User: The target is a dinitrogenase iron-molybdenum cofactor biosynthesis domain-containing protein from Bacillota.

Target sequence: MRIAIPVVSGEVFSPLANAEAFHFYEDDHGKIVREFLEPMEENGTDAAVGLLERYGIDALLCGTIDDTERTAVGMAGIMLFPGYSGKADDAALRFLSGSVVSDPNNHCNACGFKGACSLKDKGGCGGN

Starting binder: NSILTYEEMIELAEKLIENADEEELEIFYSNMKRFKKKGIRNDILRRYLLPFIAYVKEKRRAQ

Predicted starting complex, target first:
Amino acid sequence: MRIAIPVVSGEVFSPLANAEAFHFYEDDHGKIVREFLEPMEENGTDAAVGLLERYGIDALLCGTIDDTERTAVGMAGIMLFPGYSGKADDAALRFLSGSVVSDPNNHCNACGFKGACSLKDKGGCGGN
Amino acid sequence: NSILTYEEMIELAEKLIENADEEELEIFYSNMKRFKKKGIRNDILRRYLLPFIAYVKEKRRAQ
């Protein structure tokens, strides 16, 4: 599965149209087997979605999204997963671990490191 | 919480998204069907469904 995250300085960035780059991740059985950064040369929602289509992206992880962006991503046949923040690498790992967490607090439900989960806010490993 | 089957996810979406725009529903269901056919796991499809439900509910309140 191919995953994209819009970034500025390695962190999840919104709006999608103004991202400096996309960080691409390819997973195999829940493990990242390939990753690279693809700079945006043009701004705008159409340029962003066109790039995602060109790279055959299955899933977009982002922070916030407006109606226009949501429609464009959906029409491109890309699954949308909003509510992410913080470092893109951490967001990708939380997503692949089967977590629904969009919280940068490293809740247990984003346990890429078994036994090392943060227990902040009690919303982690027991929440879902 | 129970793990939903694909069919149960579709039924849930239909009941919860009654006031969604028809075009948005068609785009969403088309994507669900396509990714299910590609072998995307149901836990991923469930996580795709939930933000869409939240979006539809928020859009309804804004009107």
């Amino acid at each position: 599965m191919r995953i994209a995250i819009p970034v500025v300085s390695g962190e999840v960035f919104s709006p999608l149209a103004n991202a400096e780059a996309f960080h691409f991740y390819e997973d195999d059985h829940g493990k990242i087997v390939r990753e690279f950064l693809e700079p945006m040369e043009e701004n705008g929602t159409d340029a962003a979605v066109g790039l995602l289509e060109r790279y055959g992206i299955d899933a977009l992880l982002c922070g916030t999204i407006d109606d226009t962006e949501r429609t464009a991503v959906g029409m491109a046949g890309i699954m949308l997963f909003p509510g992410y923040s913080g470092k893109a690498d951490d967001a990708a790992l939380r997503f692949l671990s089967g977590s629904v967490v969009s919280d940068p607090n490293n809740h247990c439900n984003a346990c890429g490191f078994k036994g090392a989960c943060s227990l902040k806010d009690k919303g982690g490993c027991g929440g879902n | 919480n129970s793990i939903l089957t694909y069919e149960e996810m579709i039924e849930l979406a239909e009941k919860l998204i009654e006031n969604a725009d028809e075009e948005e529903l068609e785009i969403f269901y088309s994507n669900m069907k396509r990714f299910k056919k590609k072998g995307i796991r149901n836990d991923i499809l469930r996580r795709y469904l939930l933000p869409f439900i939240a979006y539809v509910k928020e859009k309804r309140r804004a009107q």

Expert: All structures and binding effects here, however plausible, are predictions rather than measurements.

User: Does Lys38Ser+Ile44Thr reduce how well the binder holds onto the target?

Expert: Yes, the predicted hold is greatly reduced, so the starting binder remains the parent sequence. Lys38 forms a salt bridge with target Asp58, and Ile44 rests against target Met1, Met79 and Phe81. The variant cannot be placed reliably. Losing the charge pair, the hydrophobic packing or both could explain this.

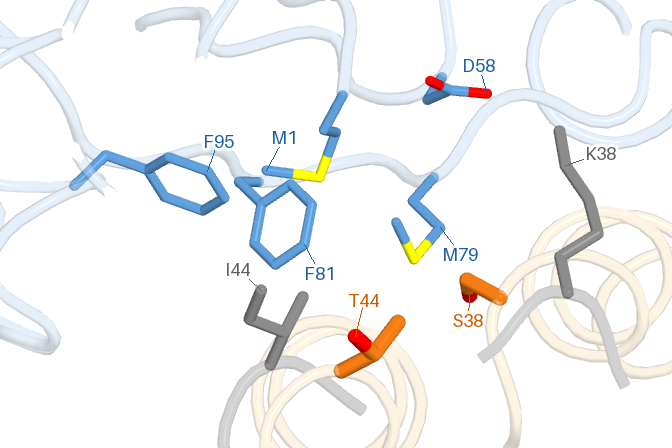
Lys38Ser+Ile44Thr overlaid on the parent pose near target Asp58, Met79 and Phe81, with old side chains gray, new ones orange and target residues blue. The close-ups each come from a single predicted structure, whose polar contacts are dashed; a bond that most other predictions lack is treated as absent in the text.

User: Could Ile40Leu+Arg47Gln give the binder a tighter hold?

Expert: No, the modelled hold is far looser, and both mutations are dropped. Loop residue Ile40 only grazes target Met1 and Met79, while Arg47 lies against target Phe81, Phe95, Gly98 and Val100 and hydrogen-bonds to the backbone of Phe95 and Ser99. Glutamine may be too short to replace it, but no dependable pose emerges, and neither mutation is isolated.

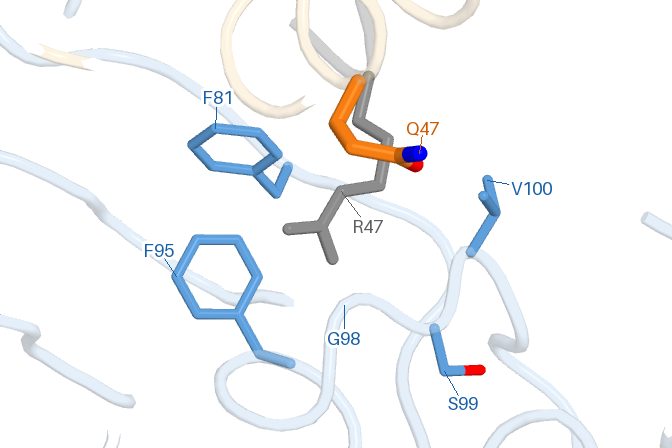
Arg47Gln overlaid on the parent pose near target Phe81, Phe95 and Ser99.

User: Gain, loss or no change from Pro51Asn?

Expert: A large predicted gain, making this the parent sequence. Pro51 sits against target Pro82, whereas Asn51 only brushes target Leu80, Phe81 and Pro82. Binder Ile44 and Arg47 also stop packing against target Phe81, as does Tyr55 against target Asp67. These contacts do not explain the gain; removing proline may relieve strain in binder helix 3.

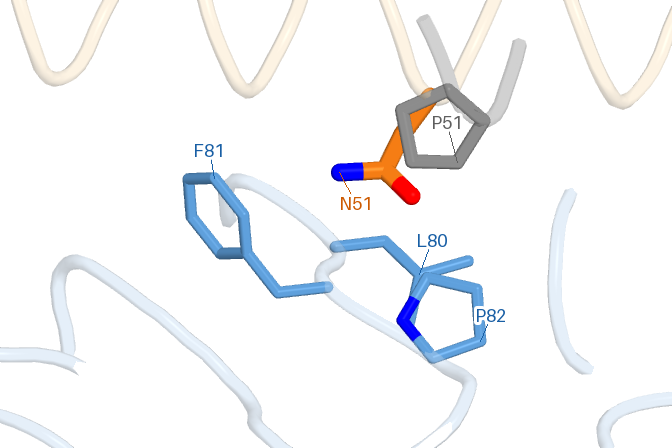
Pro51Asn beside target Leu80, Phe81 and Pro82.

User: Does Arg47Leu make the binder bind better?

Expert: No, predicted binding stays about the same, and the parent sequence stands. Arg47 touches target Phe95 and hydrogen-bonds to its backbone. Leucine loses that bond but meets both target Phe81 and Phe95, and a shifted pose brings binder Ile44 against Phe95 too. Hydrophobic contact may offset the missing bond.

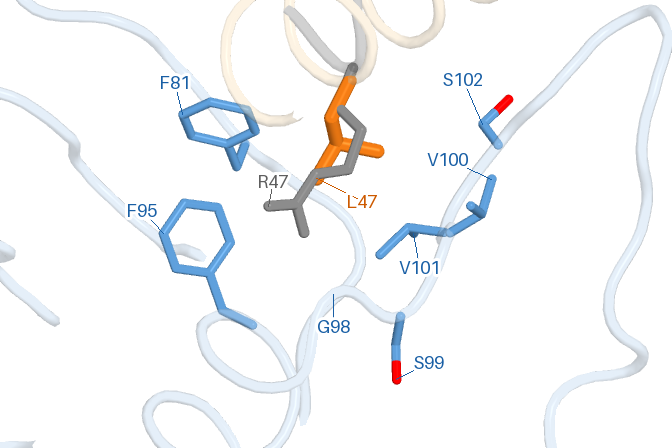
Arg47Leu beside target Phe81, Phe95 and Val100.

User: Evaluate the effect of Arg34Glu+Ile40His+Tyr48Phe on affinity.

Expert: Computed affinity decreases, so none is kept. The binder sits differently: Glu34 still touches target Gly77 but cannot donate arginine's hydrogen bond to its backbone. His40 skims target Met79, where isoleucine rested on target Met1. Phe48 keeps tyrosine's contact with target Phe81 but loses Met79. Any of these could contribute.

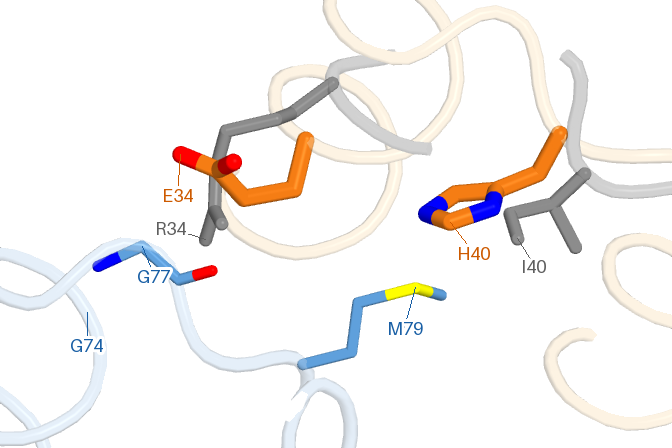
Arg34Glu+Ile40His near target Gly74, Gly77 and Met79, with the old binder overlaid on the new pose.

User: Is Arg34Val expected to be affinity-enhancing or affinity-reducing?

Expert: It is expected to be strongly reducing, so Arg34 stays. From helix 2, arginine reaches target Gly77 and bonds to its backbone; with valine, no trustworthy pose emerges. As glutamate also lacks this bond, the position probably needs a long hydrogen-bond donor, though valine is also a poor helix former.

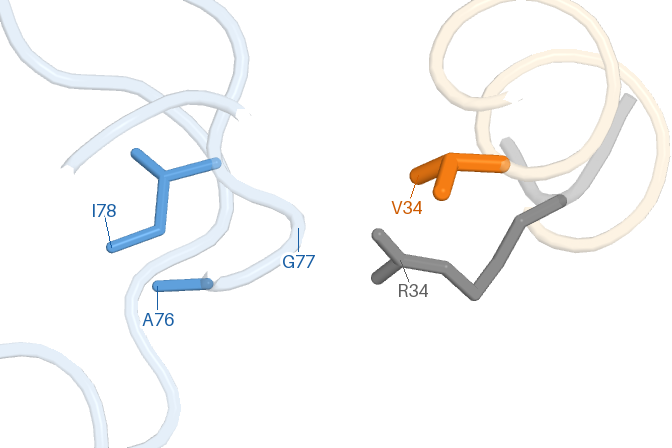
Arg34Val overlaid on the parent pose near target Ala76, Gly77 and Ile78.

User: Does Ile27Asn+Arg47Trp+Tyr55Ile reduce the binder's hold?

Expert: Yes, the predicted hold is reduced, and the parent sequence stands. Ile27 covers target Gly74 and Met75; asparagine keeps Met75 and bonds to the Gly74 backbone. Trp47 exchanges target Phe95 for Phe81 and Val100. Ile55 keeps target Arg70 and adds Phe113, but loses tyrosine's hydrogen bond to target Asp67.

As the pose shifts, binder Glu24 forms a salt bridge with target Arg70, Arg41 bonds to the backbone of target Leu96, and Ile44 meets target Phe95. These additions apparently fail to compensate, and no single mutation can be blamed.

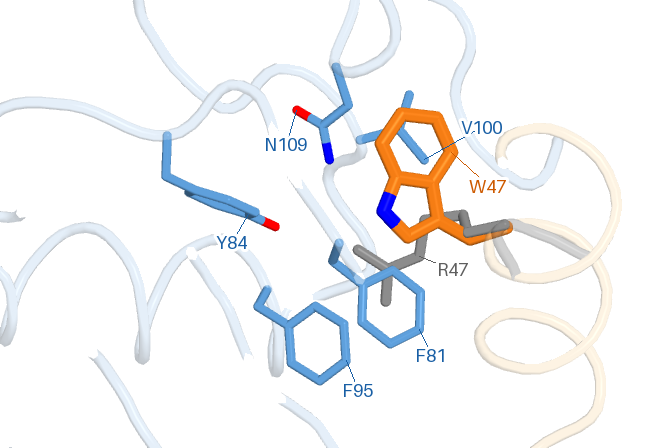
Arg47Trp near target Phe81, Phe95 and Val100, with the old binder overlaid on the new pose.

User: Could Arg47Tyr give a tighter hold?

Expert: No, the modelled hold stays similar, so it is not kept. Tyrosine trades the backbone bond to target Phe95 for a hydrogen bond to target Tyr84, nestling against Phe81, Phe95, Val100 and Val101. The pose shifts, and binder Arg41 and Ile44 gain the same contacts as in the previous trial. More contacts need not mean a better design.

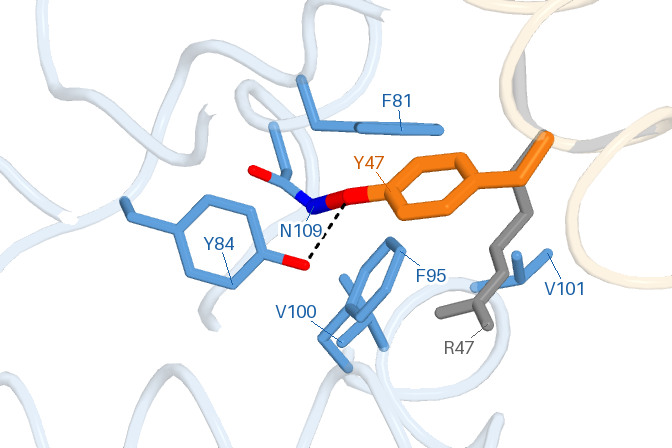
Arg47Tyr near target Phe81, Tyr84 and Phe95, with the old binder overlaid on the new pose.

User: Gain, loss or no change from Leu45Tyr+Asn51Ala?

Expert: A predicted loss, so both are dropped. In a shifted pose, Tyr45 loses leucine's light touch on target Met79, and Ala51 grazes only target Leu80, no longer Phe81 or Pro82. Tyrosine's bulk may disturb helix 3, or asparagine may offer more than the absence of proline.

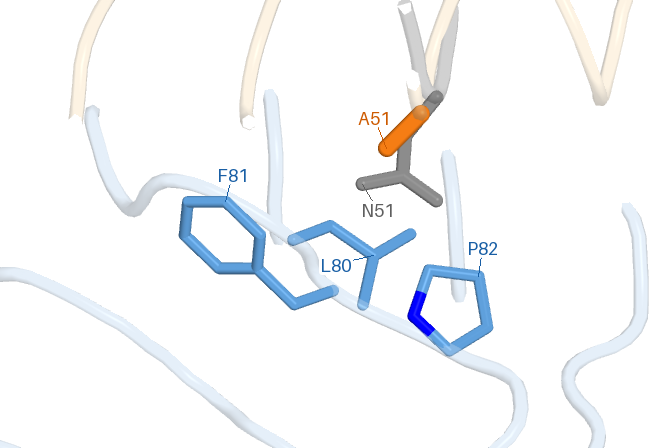
Asn51Ala beside target Leu80, Phe81 and Pro82.

User: Does Asp43Ser+Arg47Leu make the binder bind better?

Expert: Yes, predicted binding goes up, and both enter the parent sequence. Leu47 again swaps the backbone bond for packing against target Phe81 and Phe95. Neither Asp43 nor Ser43 makes a lasting target contact. Since Arg47Leu alone is neutral, Asp43Ser appears to make the difference, at least alongside leucine, perhaps by removing a charge near a hydrophobic patch.

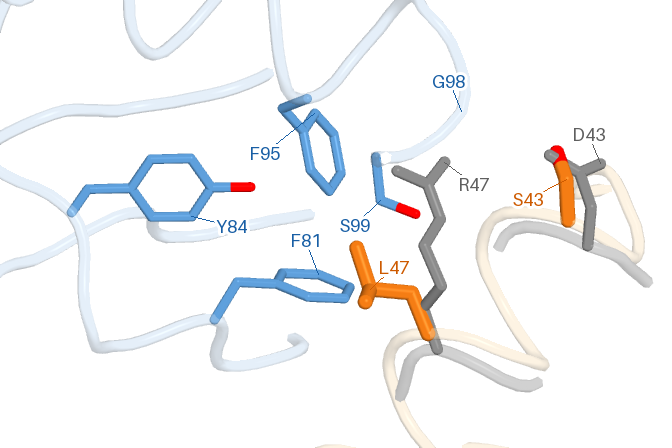
Asp43Ser+Arg47Leu near target Phe81, Phe95 and Ser99.

User: Evaluate the effect of Asn1Ser+Leu16Glu+Arg41Ser on affinity.

Expert: Computed affinity increases, and all three carry forward. Binder positions 1, at the terminus, and 16, in helix 1, have no stable target contact before or after. Loop residue 41 actually loses a salt bridge with target Asp27. The contacts leave this gain unexplained.

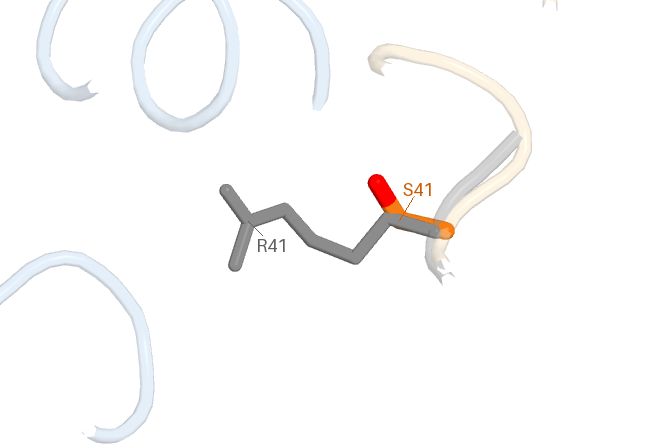
Arg41Ser, with the old binder overlaid on the new pose and no target residue close enough to draw.

User: Is Arg46Gln expected to be affinity-enhancing or affinity-reducing?

Expert: It is expected to be enhancing, and joins the parent sequence. Neither side chain at this helix 3 position consistently touches the target, but the pose shifts and binder Ser43 gains a hydrogen bond to the backbone of target Ser99. The benefit may therefore be indirect.

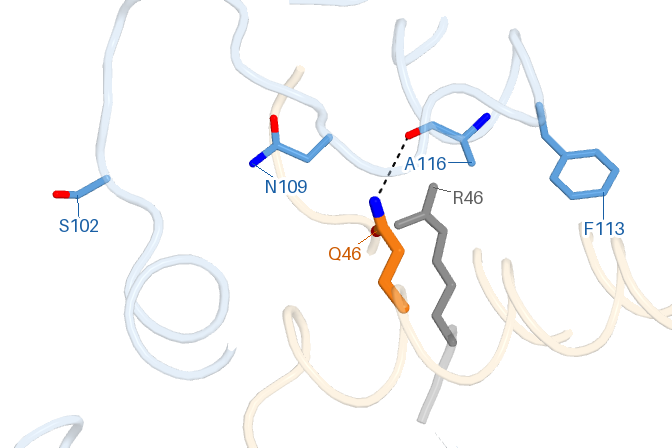
Arg46Gln with target Ser102, Asn109, Phe113 and Ala116.

User: Does Glu24Gln reduce the binder's hold?

Expert: No, the predicted hold is essentially unaffected, and Glu24 stays. This helix 2 glutamate lies near the similarly charged target Asp67. Glutamine removes that pairing, leans on target Arg70 and hydrogen-bonds to target Thr71, which binder Ile27 also reaches as the pose shifts. The chemistry looks favorable, yet brings no clear benefit.

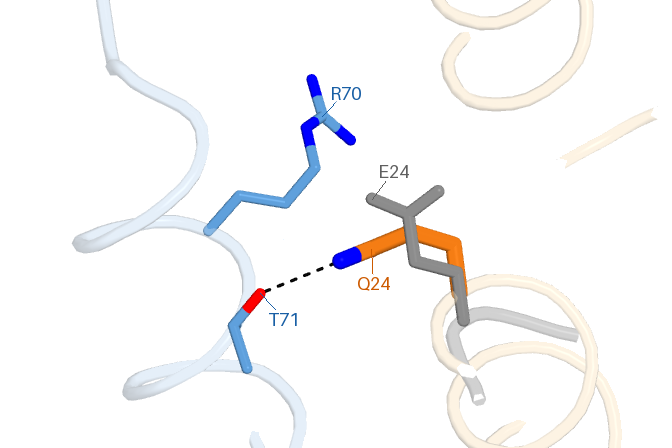
Glu24Gln beside target Arg70 and Thr71.

User: Could Asn19Asp give a tighter hold?

Expert: No, the modelled hold stays similar, and the parent sequence stands. The pose moves, but neither version of this loop residue engages the target steadily, which may be why the added charge matters little.

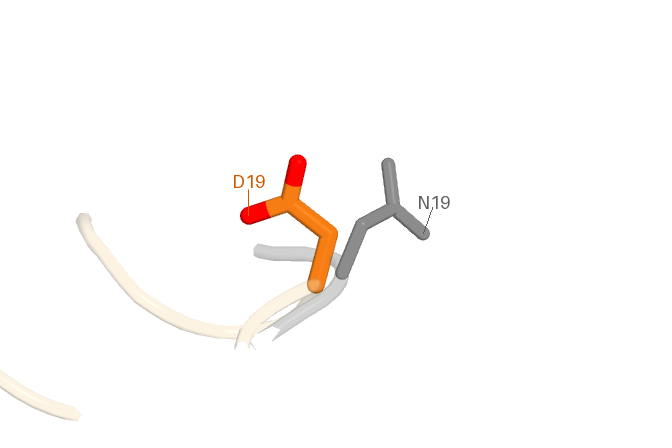
Asn19Asp, with no target residue close enough to draw.

User: Gain, loss or no change from Phe35Ile?

Expert: A large predicted loss, so Phe35 stays. Its ring, on helix 2, spans target Asp58, Gly77 and Met79; isoleucine reaches only Met79. As the pose shifts, binder Asn31 leaves target Gly77 and moves its backbone bond from target Gly74 to Met79. Binder Glu23 and Glu26 meet target Thr71 and Met75, respectively, and Glu24 moves away from target Asp67. None of this seems to replace the broad aromatic surface.

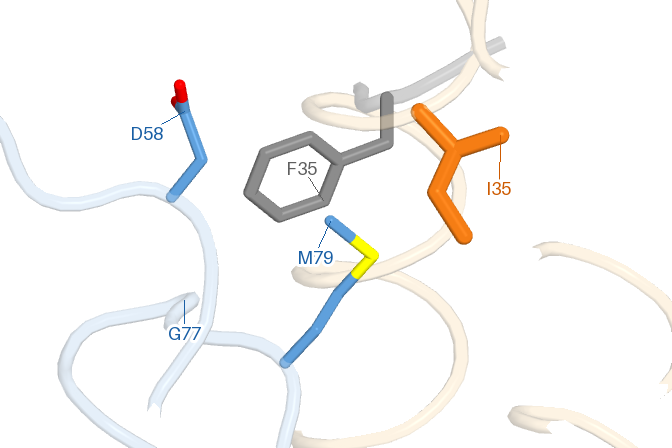
Phe35Ile beside target Asp58, Gly77 and Met79.

User: Does Glu24Gln+Arg61Ala make the binder bind better?

Expert: No, predicted binding stays about the same, and neither is kept. Gln24 again trades the like-charge pairing with target Asp67 for contacts with target Arg70 and Thr71, and binder Ile27 shifts onto Thr71. Position 61, in helix 3, has no persistent target contact either way.

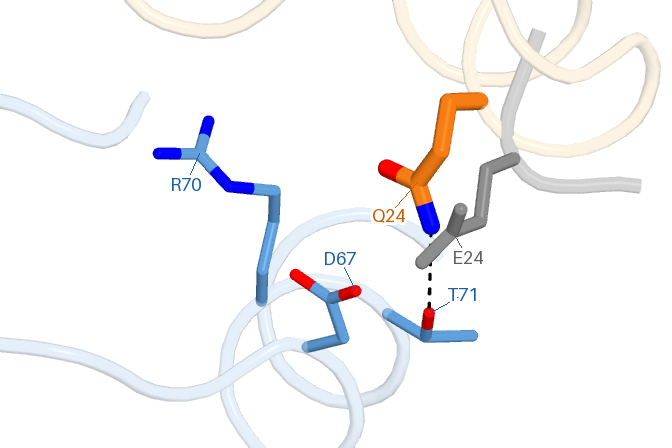
Glu24Gln beside target Asp67, Arg70 and Thr71.

User: Which design is best overall, and what does this target want from a binder?

Expert: The best carries Asn1Ser+Leu16Glu+Arg41Ser+Asp43Ser+Arg46Gln+Arg47Leu+Pro51Asn. It is predicted to bind far better than the start, with a confidently modelled interface.

Final sequence: SSILTYEEMIELAEKEIENADEEELEIFYSNMKRFKKKGISNSILQLYLLNFIAYVKEKRRAQ

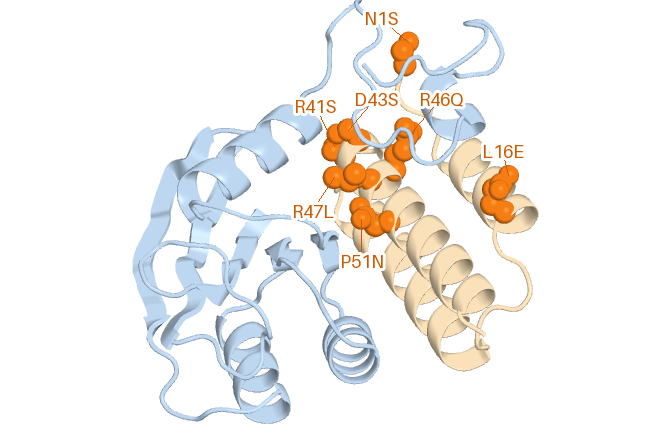
The final complex, with the target pale blue, the binder pale orange and side chains that differ from the start as orange spheres.

On binder helix 2, the predictions most clearly favor a long donor, Arg34, for the backbone of target Gly77, and an aromatic Phe35 over target Asp58, Gly77 and Met79. Beside them, Ile27 covers target Gly74 and Met75, Asn31 bonds to the backbone of target Gly74, and Lys38 pairs with target Asp58, though none of these is tested alone.

In the loop and helix 3, they favor hydrophobic side chains at 40, 44, 47 and 48 against the target's Met1, Met79, Phe81 and Phe95 patch, although arginine, leucine and tyrosine fare similarly at 47. A small, polar Ser43 bonds to target Ser99, Asn51 rests on target Pro82, and Leu50 and Ala54 meet target Phe113. Tyr55 and Lys59 offer target Asp67 a hydrogen bond and a positive charge, and glutamine is preferred over arginine at 46.

The predictions argue against proline at 51, against smaller, branched replacements at 34 or 35, and against judging a mutation only by the contacts it adds.